# Design review: a minibinder against a DUF4920 protein

The target is a DUF4920 domain-containing protein from Alteromonadaceae, and the sequence used here may represent just one domain of it.

Target sequence: MKKLISCSIILSALISSHSFALSDTLRLSEPVVKNAISETFGQALNTSLEKVTIAELANDSSKHLGKPFQVETKIAKVCQKKGCFFIAQQDEHVLRVSFKDYGFFIPTDSSGKTVLLAGELIQKEMSQQQAAHFTDDLQTESAAIRPGIVYEIVATSVQIPLS

The site spans several strands, neighbouring loops and a helical stretch, mixing aromatic and aliphatic side chains with charges of both signs. The binder is a helical minibinder of 82 residues.

Starting design: NEMADVHERFIRLLENGGYLFEFQLSFAREFLGRMRAGERFSQHDVFRMDAFLDDMAEMIPGDKESERVTERFTELFEEANQ

The two are predicted to dock like this:
């Protein structure tokens, strides 16, 4: 894990244990497709896209740049504020998933579900200055963020099972 | 003037754009131009700008400015929504 999760200072759980038992799911977007078994957010899912795995995307990232794909993945964590990104996981492989043009959100209770998404891999180079700034702010973790290439999925469609 | 805080935050993000992916830079440039033109944004566009700021607050470690702007922006959105 590249410490993205450990870099978040969101400590929301224990303060409102009763609230979590009664909490409302935030659903800031309407599904574009809804049937008896699933809801699809963003665009209708393009099932003709090349099927890949999270492990393939993480292990051979540069090969996948600029090539739209579909991937089935477990959602490890959803942003609880608005559902504006999630963490995709397969075994030890973790990738952050954002949404194209910030055009939609997913339900904040989607963590733990196995979903099908369509999107593509993007990259940026994290500079030494960025990595140093982040390490200084944390102070508590010796596994500092390192400069280098960072990969992320930008999704256009996320199909989420109702159950 | 609450949109002034959003406008200023977008400018600062572009000035320090080394932290952003290209689609984020394009988003910020587009909306900055529309804000400067005095556009009255639809609820959907306010929603997208709010999502962008949330994403920036999570991506940029220690970005308290984006957190502050996002909190105020969410309040304005809820008030306008009635």
């Amino acid at each position: 894990m590249k410490k993205l999760i450990s870099c978040s200072i969101i400590l929301s759980a224990l303060i409102s244990s009763h609230s979590f038992a009664l909490s409302d799911t935030l659903r800031l977007s309407e599904p574009v497709v809804k049937n008896a078994i699933s809801e699809t957010f963003g665009q209708a899912l393009n099932t003709s896209l090349e099927k890949v795995t999270i492990a393939e995307l993480a292990n051979d990232s540069s090969k996948h740049l600029g090539k739209p794909f579909q991937v089935e993945t477990k959602i490890a964590k959803v942003c609880q504020k608005k559902g504006c990104f999630f963490i995709a996981q397969q075994d030890e492989h973790v990738l952050r998933v954002s949404f194209k043009d910030y055009g939609f959100f997913i339900p904040t209770d989607s963590s733990g579900k196995t979903v099908l998404l369509a999107g593509e891999l993007i990259q940026k180079e994290m500079s030494q200055q960025q990595a140093a700034h982040f390490t200084d702010d944390l102070q508590t973790e010796s596994a500092a963020i390192r400069p280098g290439i960072v990969y992320e999925i930008v999704a256009t469609s996320v199909q989420i099972p109702l159950s | 003037n609450e949109m002034a805080d959003v406008h200023e935050r977008f400018i600062r993000l572009l000035e320090n754009g080394g932290y952003l992916f290209e689609f984020q830079l394009s988003f910020a440039r587009e909306f900055l131009g529309r804000m400067r033109a005095g556009e009255r944004f639809s609820q959907h566009d306010v929603f997208r700008m709010d999502a962008f700021l949330d994403d920036m607050a999570e991506m940029i470690p220690g970005d308290k400015e984006s957190e502050r702007v996002t909190e105020r922006f969410t309040e304005l959105f809820e008030e306008a929504n009635q």

Every structure here is computed, and every verdict on binding is a prediction drawn from the modelled interface, with nothing measured.

In the starting model, the binder's Tyr19 and Phe21 lie in a loop beside the target strand bearing Lys124. Binder helices 2 and 3 meet the target's Tyr102, and helix 3 also faces its Lys81, Lys82 and Arg96. Each design is built on and compared with the working design, the best one up to that point.

## Helix 3 and the target's Phe105 loop

The binder bearing phenylalanine 47 to histidine and proline 61 to isoleucine is predicted to hold the target less well than the starting design. Originally, binder Phe47 rests against target Phe105, and binder Pro61, in the loop after helix 3, against target Phe134. The variant cannot be placed reliably, so its contacts offer no explanation and neither substitution can be singled out. Both are dropped.

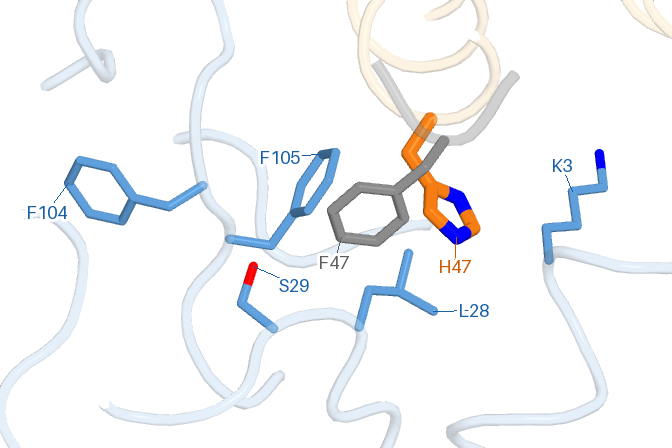
Phenylalanine 47 to histidine near target Leu28, Phe104 and Phe105, with the old side chain gray, the new one orange and target residues blue. In every panel, a dashed line is a polar contact in that particular model; the description keeps to bonds found in a majority of the models.

Phenylalanine 47 to tyrosine is predicted to strengthen binding, and it enters the working design. Tyrosine keeps the aromatic ring against target Phe105 and adds a hydroxyl, which might suit a partly exposed position. No new hydrogen bond appears, however, so the contacts leave the gain unexplained.

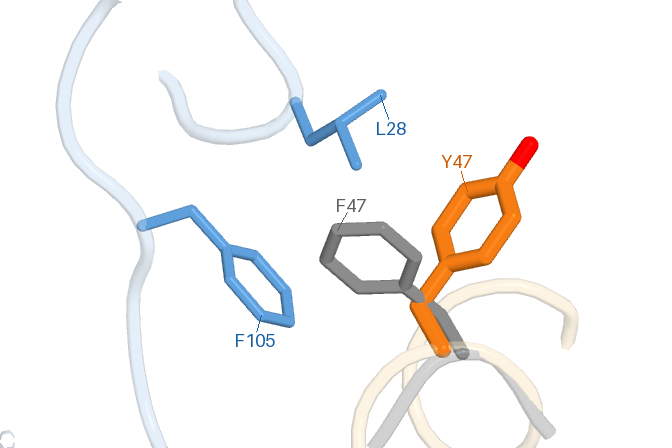
Phenylalanine 47 to tyrosine beside target Leu28 and Phe105, with the old binder laid onto the new pose.

Changing histidine 44 to glutamine reduces predicted binding. Both side chains only graze target Gly103 from helix 3, so the contacts show no clear cause. The working design keeps histidine.

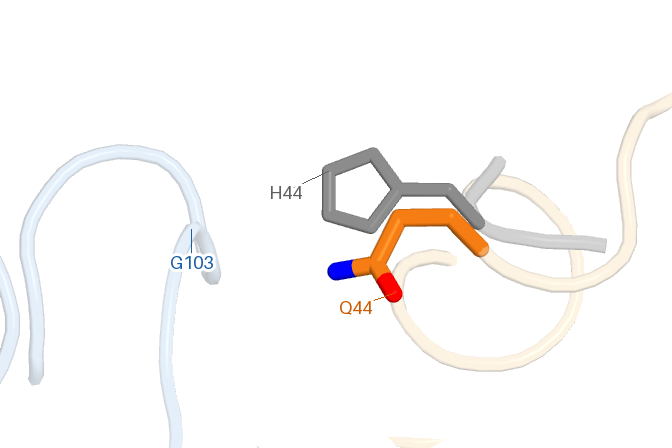
Histidine 44 to glutamine beside target Gly103, with the old binder superimposed on the new pose.

Leucine 20 to alanine with histidine 44 to phenylalanine gives what is predicted to be a better binder, and both are carried forward. Binder position 20 remains at the fringe of target Lys124, while the new Phe44 settles against target Gly103 and Phe105. The pose shifts, with binder Phe23 gaining target Ser98 and binder Phe27 leaving target Asp101. Added nonpolar contact at position 44 is a plausible cause, though this design does not separate the two substitutions.

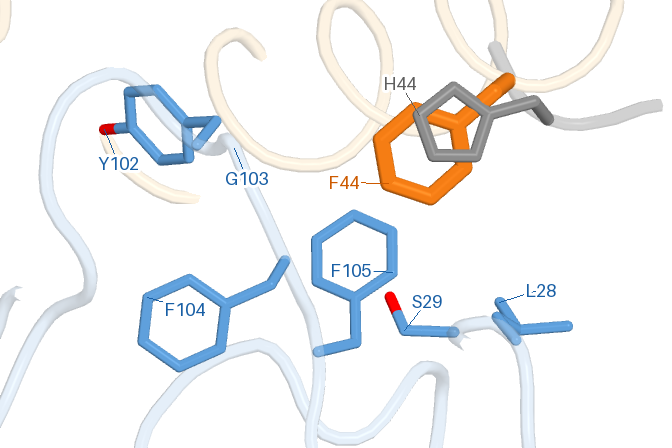
Histidine 44 to phenylalanine, shown with target Leu28, Ser29 and Tyr102 through Phe105.

## Helix 3 opposite the target's helix

With glutamate 58 to serine, the modelled complex is about as tight as the working design's. Binder Glu58 sits near the like charge of target Asp137 and has a backbone hydrogen bond to target His133. Serine removes the charge and keeps the bond, and binder Ala57 gains its own backbone bond to that histidine. These apparent benefits bring no clear advantage, and glutamate stays.

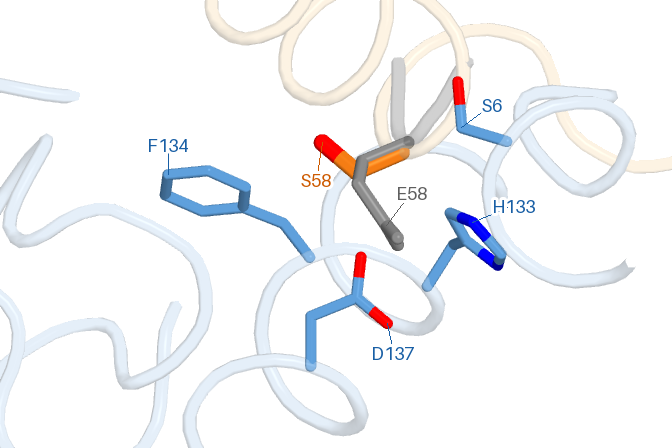
Glutamate 58 to serine near target His133, Phe134 and Asp137.

## The binder's loop and aromatic face

The binder carrying alanine 20 to leucine and phenylalanine 21 to valine is expected to bind less well than the working design. Binder Phe21 spreads across target Ile122, Gln123, Lys124 and Glu152, whereas valine reaches only Ile122 and Lys124. Binder Leu20 finds no lasting partner. As the pose shifts, binder Phe23 trades target Ser98 and Ile122 for Lys100 and Asp101. Reduced coverage of the strands may explain the loss, but leucine could contribute, and neither substitution is kept.

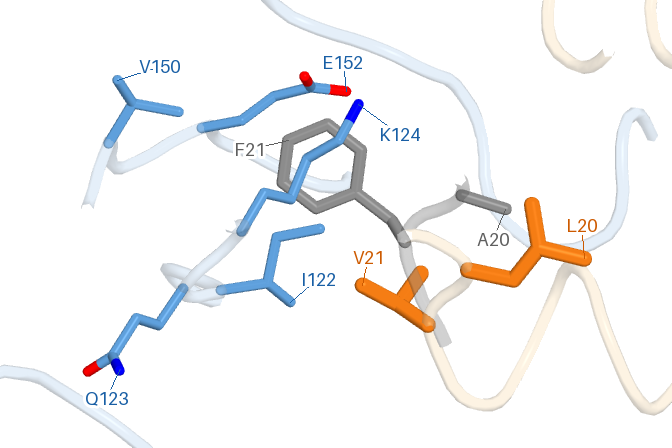
Phenylalanine 21 to valine and alanine 20 to leucine, with target Ile122, Gln123, Lys124 and Glu152.

Phenylalanine 27 to leucine is computed to weaken binding and is set aside. From helix 2, leucine still meets target Tyr102 and even adds contact with target Asp101. The inference is that a flat aromatic ring suits the tyrosine better than a branched aliphatic group does, so touching more residues need not mean fitting better.

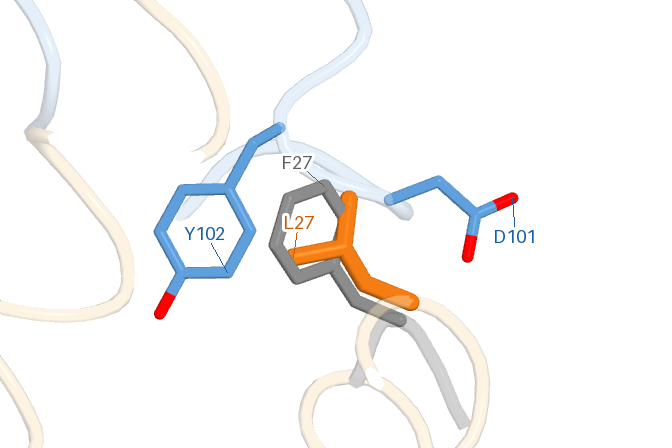
Phenylalanine 27 to leucine beside target Asp101 and Tyr102.

Combining alanine 20 to glutamine with phenylalanine 27 to tryptophan sharply reduces predicted binding, and neither is retained. Binder Ala20 had only skimmed target Lys124, while binder Phe27 lay against target Tyr102. Tryptophan may be too bulky there, but this is conjecture: the variant has no trustworthy bound arrangement, and two positions change together.

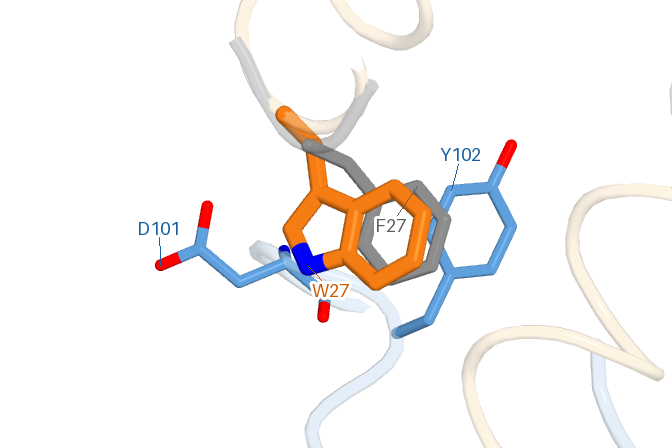
Phenylalanine 27 to tryptophan, shown with target Asp101 and Tyr102.

Phenylalanine 44 to isoleucine yields a predicted poorer binder than the working design. The ring's contacts with target Gly103 and Phe105 disappear, and isoleucine forms no stable replacement. Hydrophobicity alone therefore seems insufficient, with the reach and flat shape of phenylalanine probably mattering too. Phe44 stays in the binder.

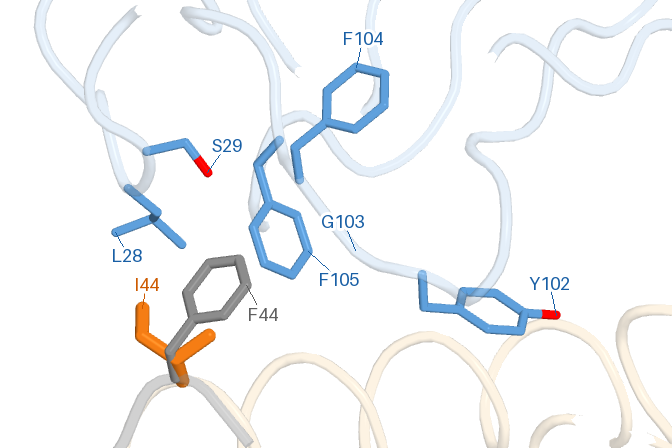
Phenylalanine 44 to isoleucine near target Leu28, Gly103 and Phe105.

## Charged positions and the interface rim

The variant with glutamine 24 to arginine and glutamate 58 to arginine is modelled to bind about as tightly as the working design. Binder Arg24 preserves glutamine's hydrogen bond to target Tyr102, adds another to target Ser98 and forms a salt bridge with target Glu152. Binder Arg58 pairs with target Asp137 but loses the backbone bond to target His133. Both arginines also approach the positive target Arg96, so repulsion may offset the new attractions. Neither is adopted.

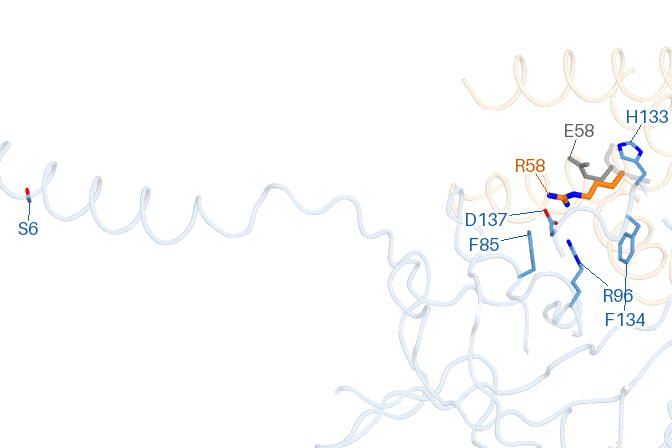
Glutamate 58 to arginine among target Phe85, Arg96, His133, Phe134 and Asp137.

A binder with glycine 18 to leucine and glutamate 78 to leucine is predicted to hold the target about as well as the working design, which stands. Like the glycine it replaces, binder Leu18 only brushes target Lys124 and Glu125, and it adds a glancing contact with target Gln130. Binder position 78, on helix 4, has no steady partner in either form. The pose shifts, but the extra nonpolar surface apparently finds little to cover.

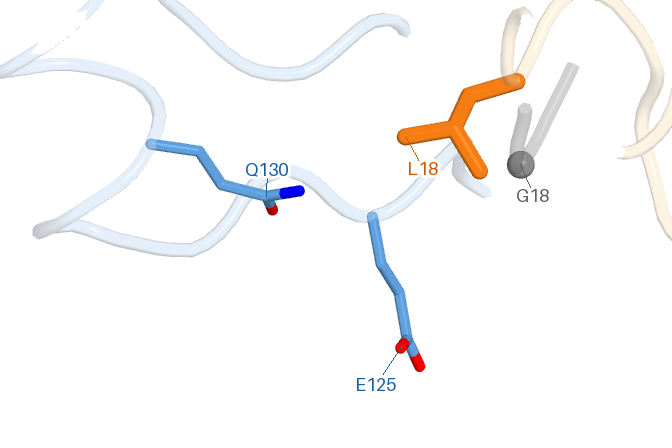
Glycine 18 to leucine near target Glu125 and Gln130.

Aspartate 50 to glutamate together with proline 61 to alanine is predicted to strengthen binding, and both join the working design. Binder Glu50 keeps aspartate's salt bridge and packing with target Lys82. Binder Pro61 had only light contact with target Gln129 in the preceding working design, whereas alanine makes a backbone hydrogen bond to it and rests against target His133. Replacing proline frees a backbone amide and relaxes the loop's geometry, which may help, though the longer acid could also contribute.

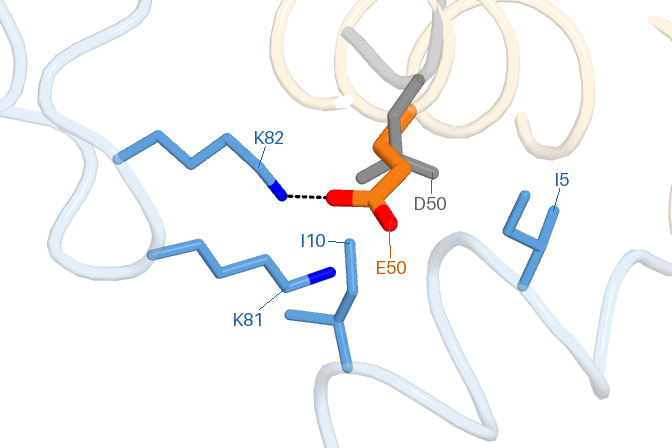
Aspartate 50 to glutamate, shown with target Ile5, Ile10, Lys81 and Lys82.

## The central helices and their flanks

Pairing alanine 20 to methionine with phenylalanine 52 to leucine greatly reduces predicted binding, and both are dropped. Binder Met20 stays marginal to target Lys124, and binder Leu52 still meets target Tyr102. The pose shifts, however, and binder Phe23 loses target Ser98. These modest changes do not fully explain so large a loss. As at position 27, leucine may be a poor stand-in for a ring, but methionine's share is unknown.

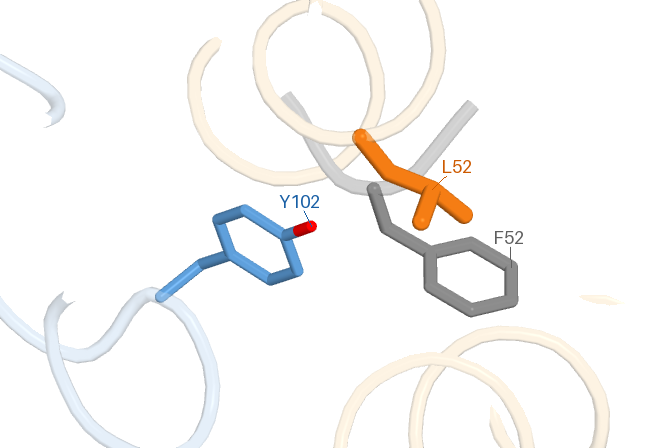
Phenylalanine 52 to leucine beside target Tyr102.

Glycine 17 to glutamine with glutamate 75 to methionine gives a binder expected to be on par with the working design. Position 17, on helix 1, loses a faint contact with target Gln130, which binder Tyr19 now lies against. Position 75, on helix 4, engages the target neither before nor after. The result fits their peripheral locations, and neither substitution is kept.

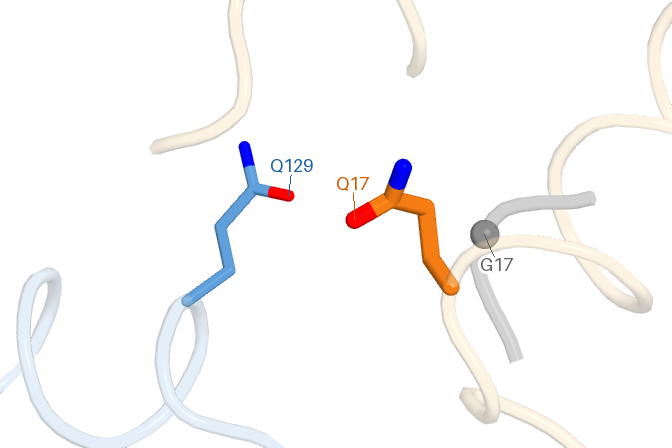
Glycine 17 to glutamine near target Gln129.

With tyrosine 47 to aspartate and threonine 70 to methionine, the computed complex is about as tight as before, so the working design is unchanged. Binder Tyr47 by now contacts target Leu28, Lys82 and Phe105. Aspartate gives up Leu28, retains the others and forms a salt bridge with Lys82. Binder Tyr19 also gains target Gln130, while binder position 70 has no steady contact in either form. Charge pairing may compensate for lost packing, suggesting that position 47 does not strictly need a ring.

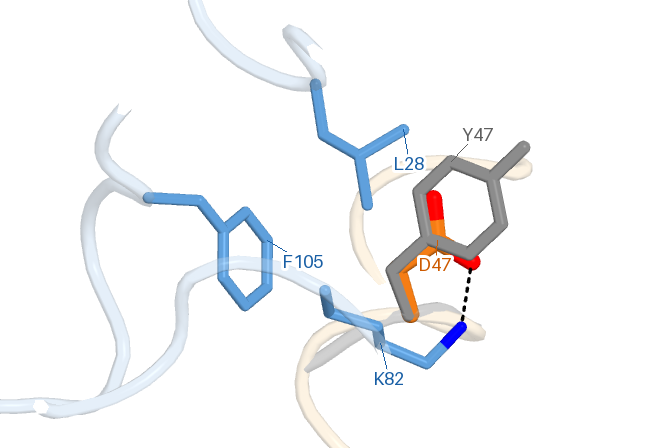
Tyrosine 47 to aspartate among target Leu28, Lys82 and Phe105.

The binder bearing phenylalanine 52 to arginine and leucine 53 to lysine is predicted to bind far less well, and it is set aside. Binder Arg52 still lies against target Tyr102, and binder position 53 has no persistent target partner either way. Elsewhere, binder Phe23, Tyr47 and Ala51 lose target Ser98, Lys82 and Tyr102, respectively. Replacing adjacent hydrophobic residues with positive charges may disturb how helix 3 sits, although the two effects cannot be separated.

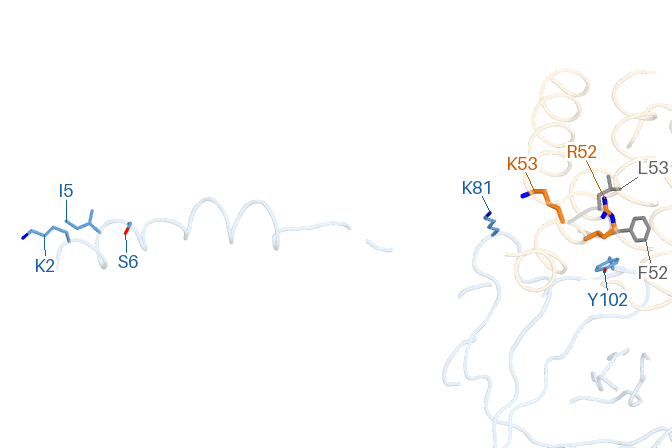
Phenylalanine 52 to arginine and leucine 53 to lysine, with target Lys2, Ile5, Ser6, Lys81 and Tyr102.

Phenylalanine 23 to threonine with phenylalanine 44 to isoleucine is computed to weaken binding severely, and neither is carried forward. Binder Phe23 spans target Ser98, Tyr102, Ile122 and Val154, whereas threonine scarcely reaches target Asp101. Binder Ile44 exchanges target Gly103 and Phe105 for a slight touch on Leu28. In the shifted pose, binder Arg48 gains target Phe105, but binder Tyr19 loses its backbone bond to target Lys124 and binder Phe21 leaves target Glu152. Isoleucine alone caused a milder loss in an earlier working design, so removing the Phe23 ring probably adds to the damage.

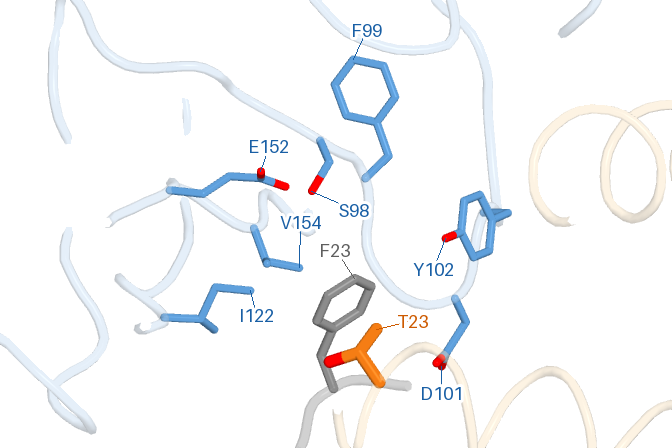
Phenylalanine 23 to threonine among target Ser98, Asp101, Tyr102, Ile122 and Val154.

Changing glutamate 67 to glutamine leaves predicted binding essentially as it was. Neither side chain makes a lasting target contact from helix 4, so this charge appears to matter little to the interface. Glutamate stays.

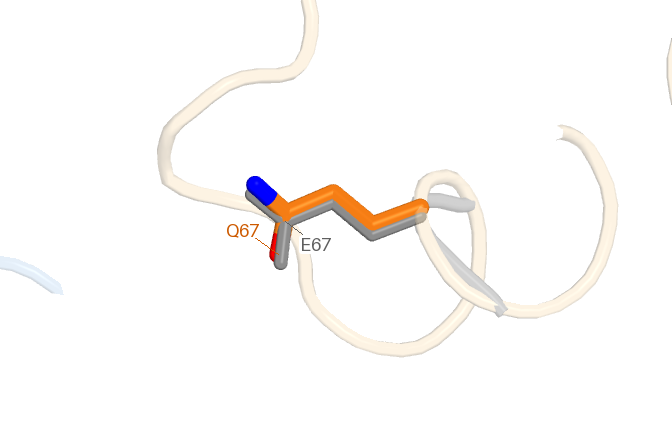
Glutamate 67 to glutamine, with the old binder laid onto the new pose and no target residue close enough to draw.

## The interface as a whole

The best design overall carries leucine 20 to alanine, histidine 44 to phenylalanine, phenylalanine 47 to tyrosine, aspartate 50 to glutamate and proline 61 to alanine. Its predicted binding is far better than the starting design's, and its interface is modelled with confidence.

Final design: NEMADVHERFIRLLENGGYAFEFQLSFAREFLGRMRAGERFSQFDVYRMEAFLDDMAEMIAGDKESERVTERFTELFEEANQ

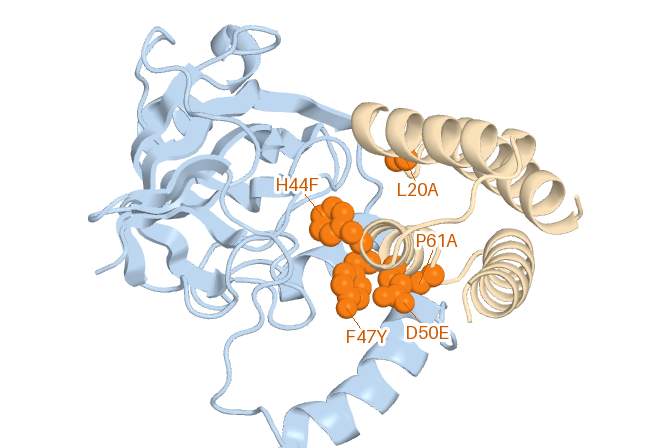
The whole final complex, with the target pale blue, the binder pale orange and side chains that differ from the start as orange spheres.

The predictions favor a binder that surrounds target Tyr102 with phenylalanines at positions 23, 27 and 52, accompanied by hydrogen bonds from binder Gln24, Arg48 and Asp55. On the flanks, they favor binder Phe21 across the target's strands and binder Phe44 against target Gly103 and Phe105. Single substitutions support the rings at 27 and 44, while the evidence for 21, 23 and 52 comes from paired changes. At binder position 47, tyrosine is preferred to phenylalanine, and aspartate appears to be tolerated.

Along helix 3, the favored model pairs binder Glu50, Asp54 and Asp55 with target Lys82, Lys81 and Arg96, respectively, although the need for those charges is untested. It also has alanine at binder positions 20 and 61, each adopted as part of a pair, with the latter meeting the target's helix.

The predictions argue against replacing the final design's interface phenylalanines with smaller side chains or placing positive charges together at binder positions 52 and 53, and more tentatively against tryptophan at 27. They show little return from the substitutions tried at binder positions 17, 18, 24 and 58 or on helix 4, even where new hydrogen bonds or salt bridges appear.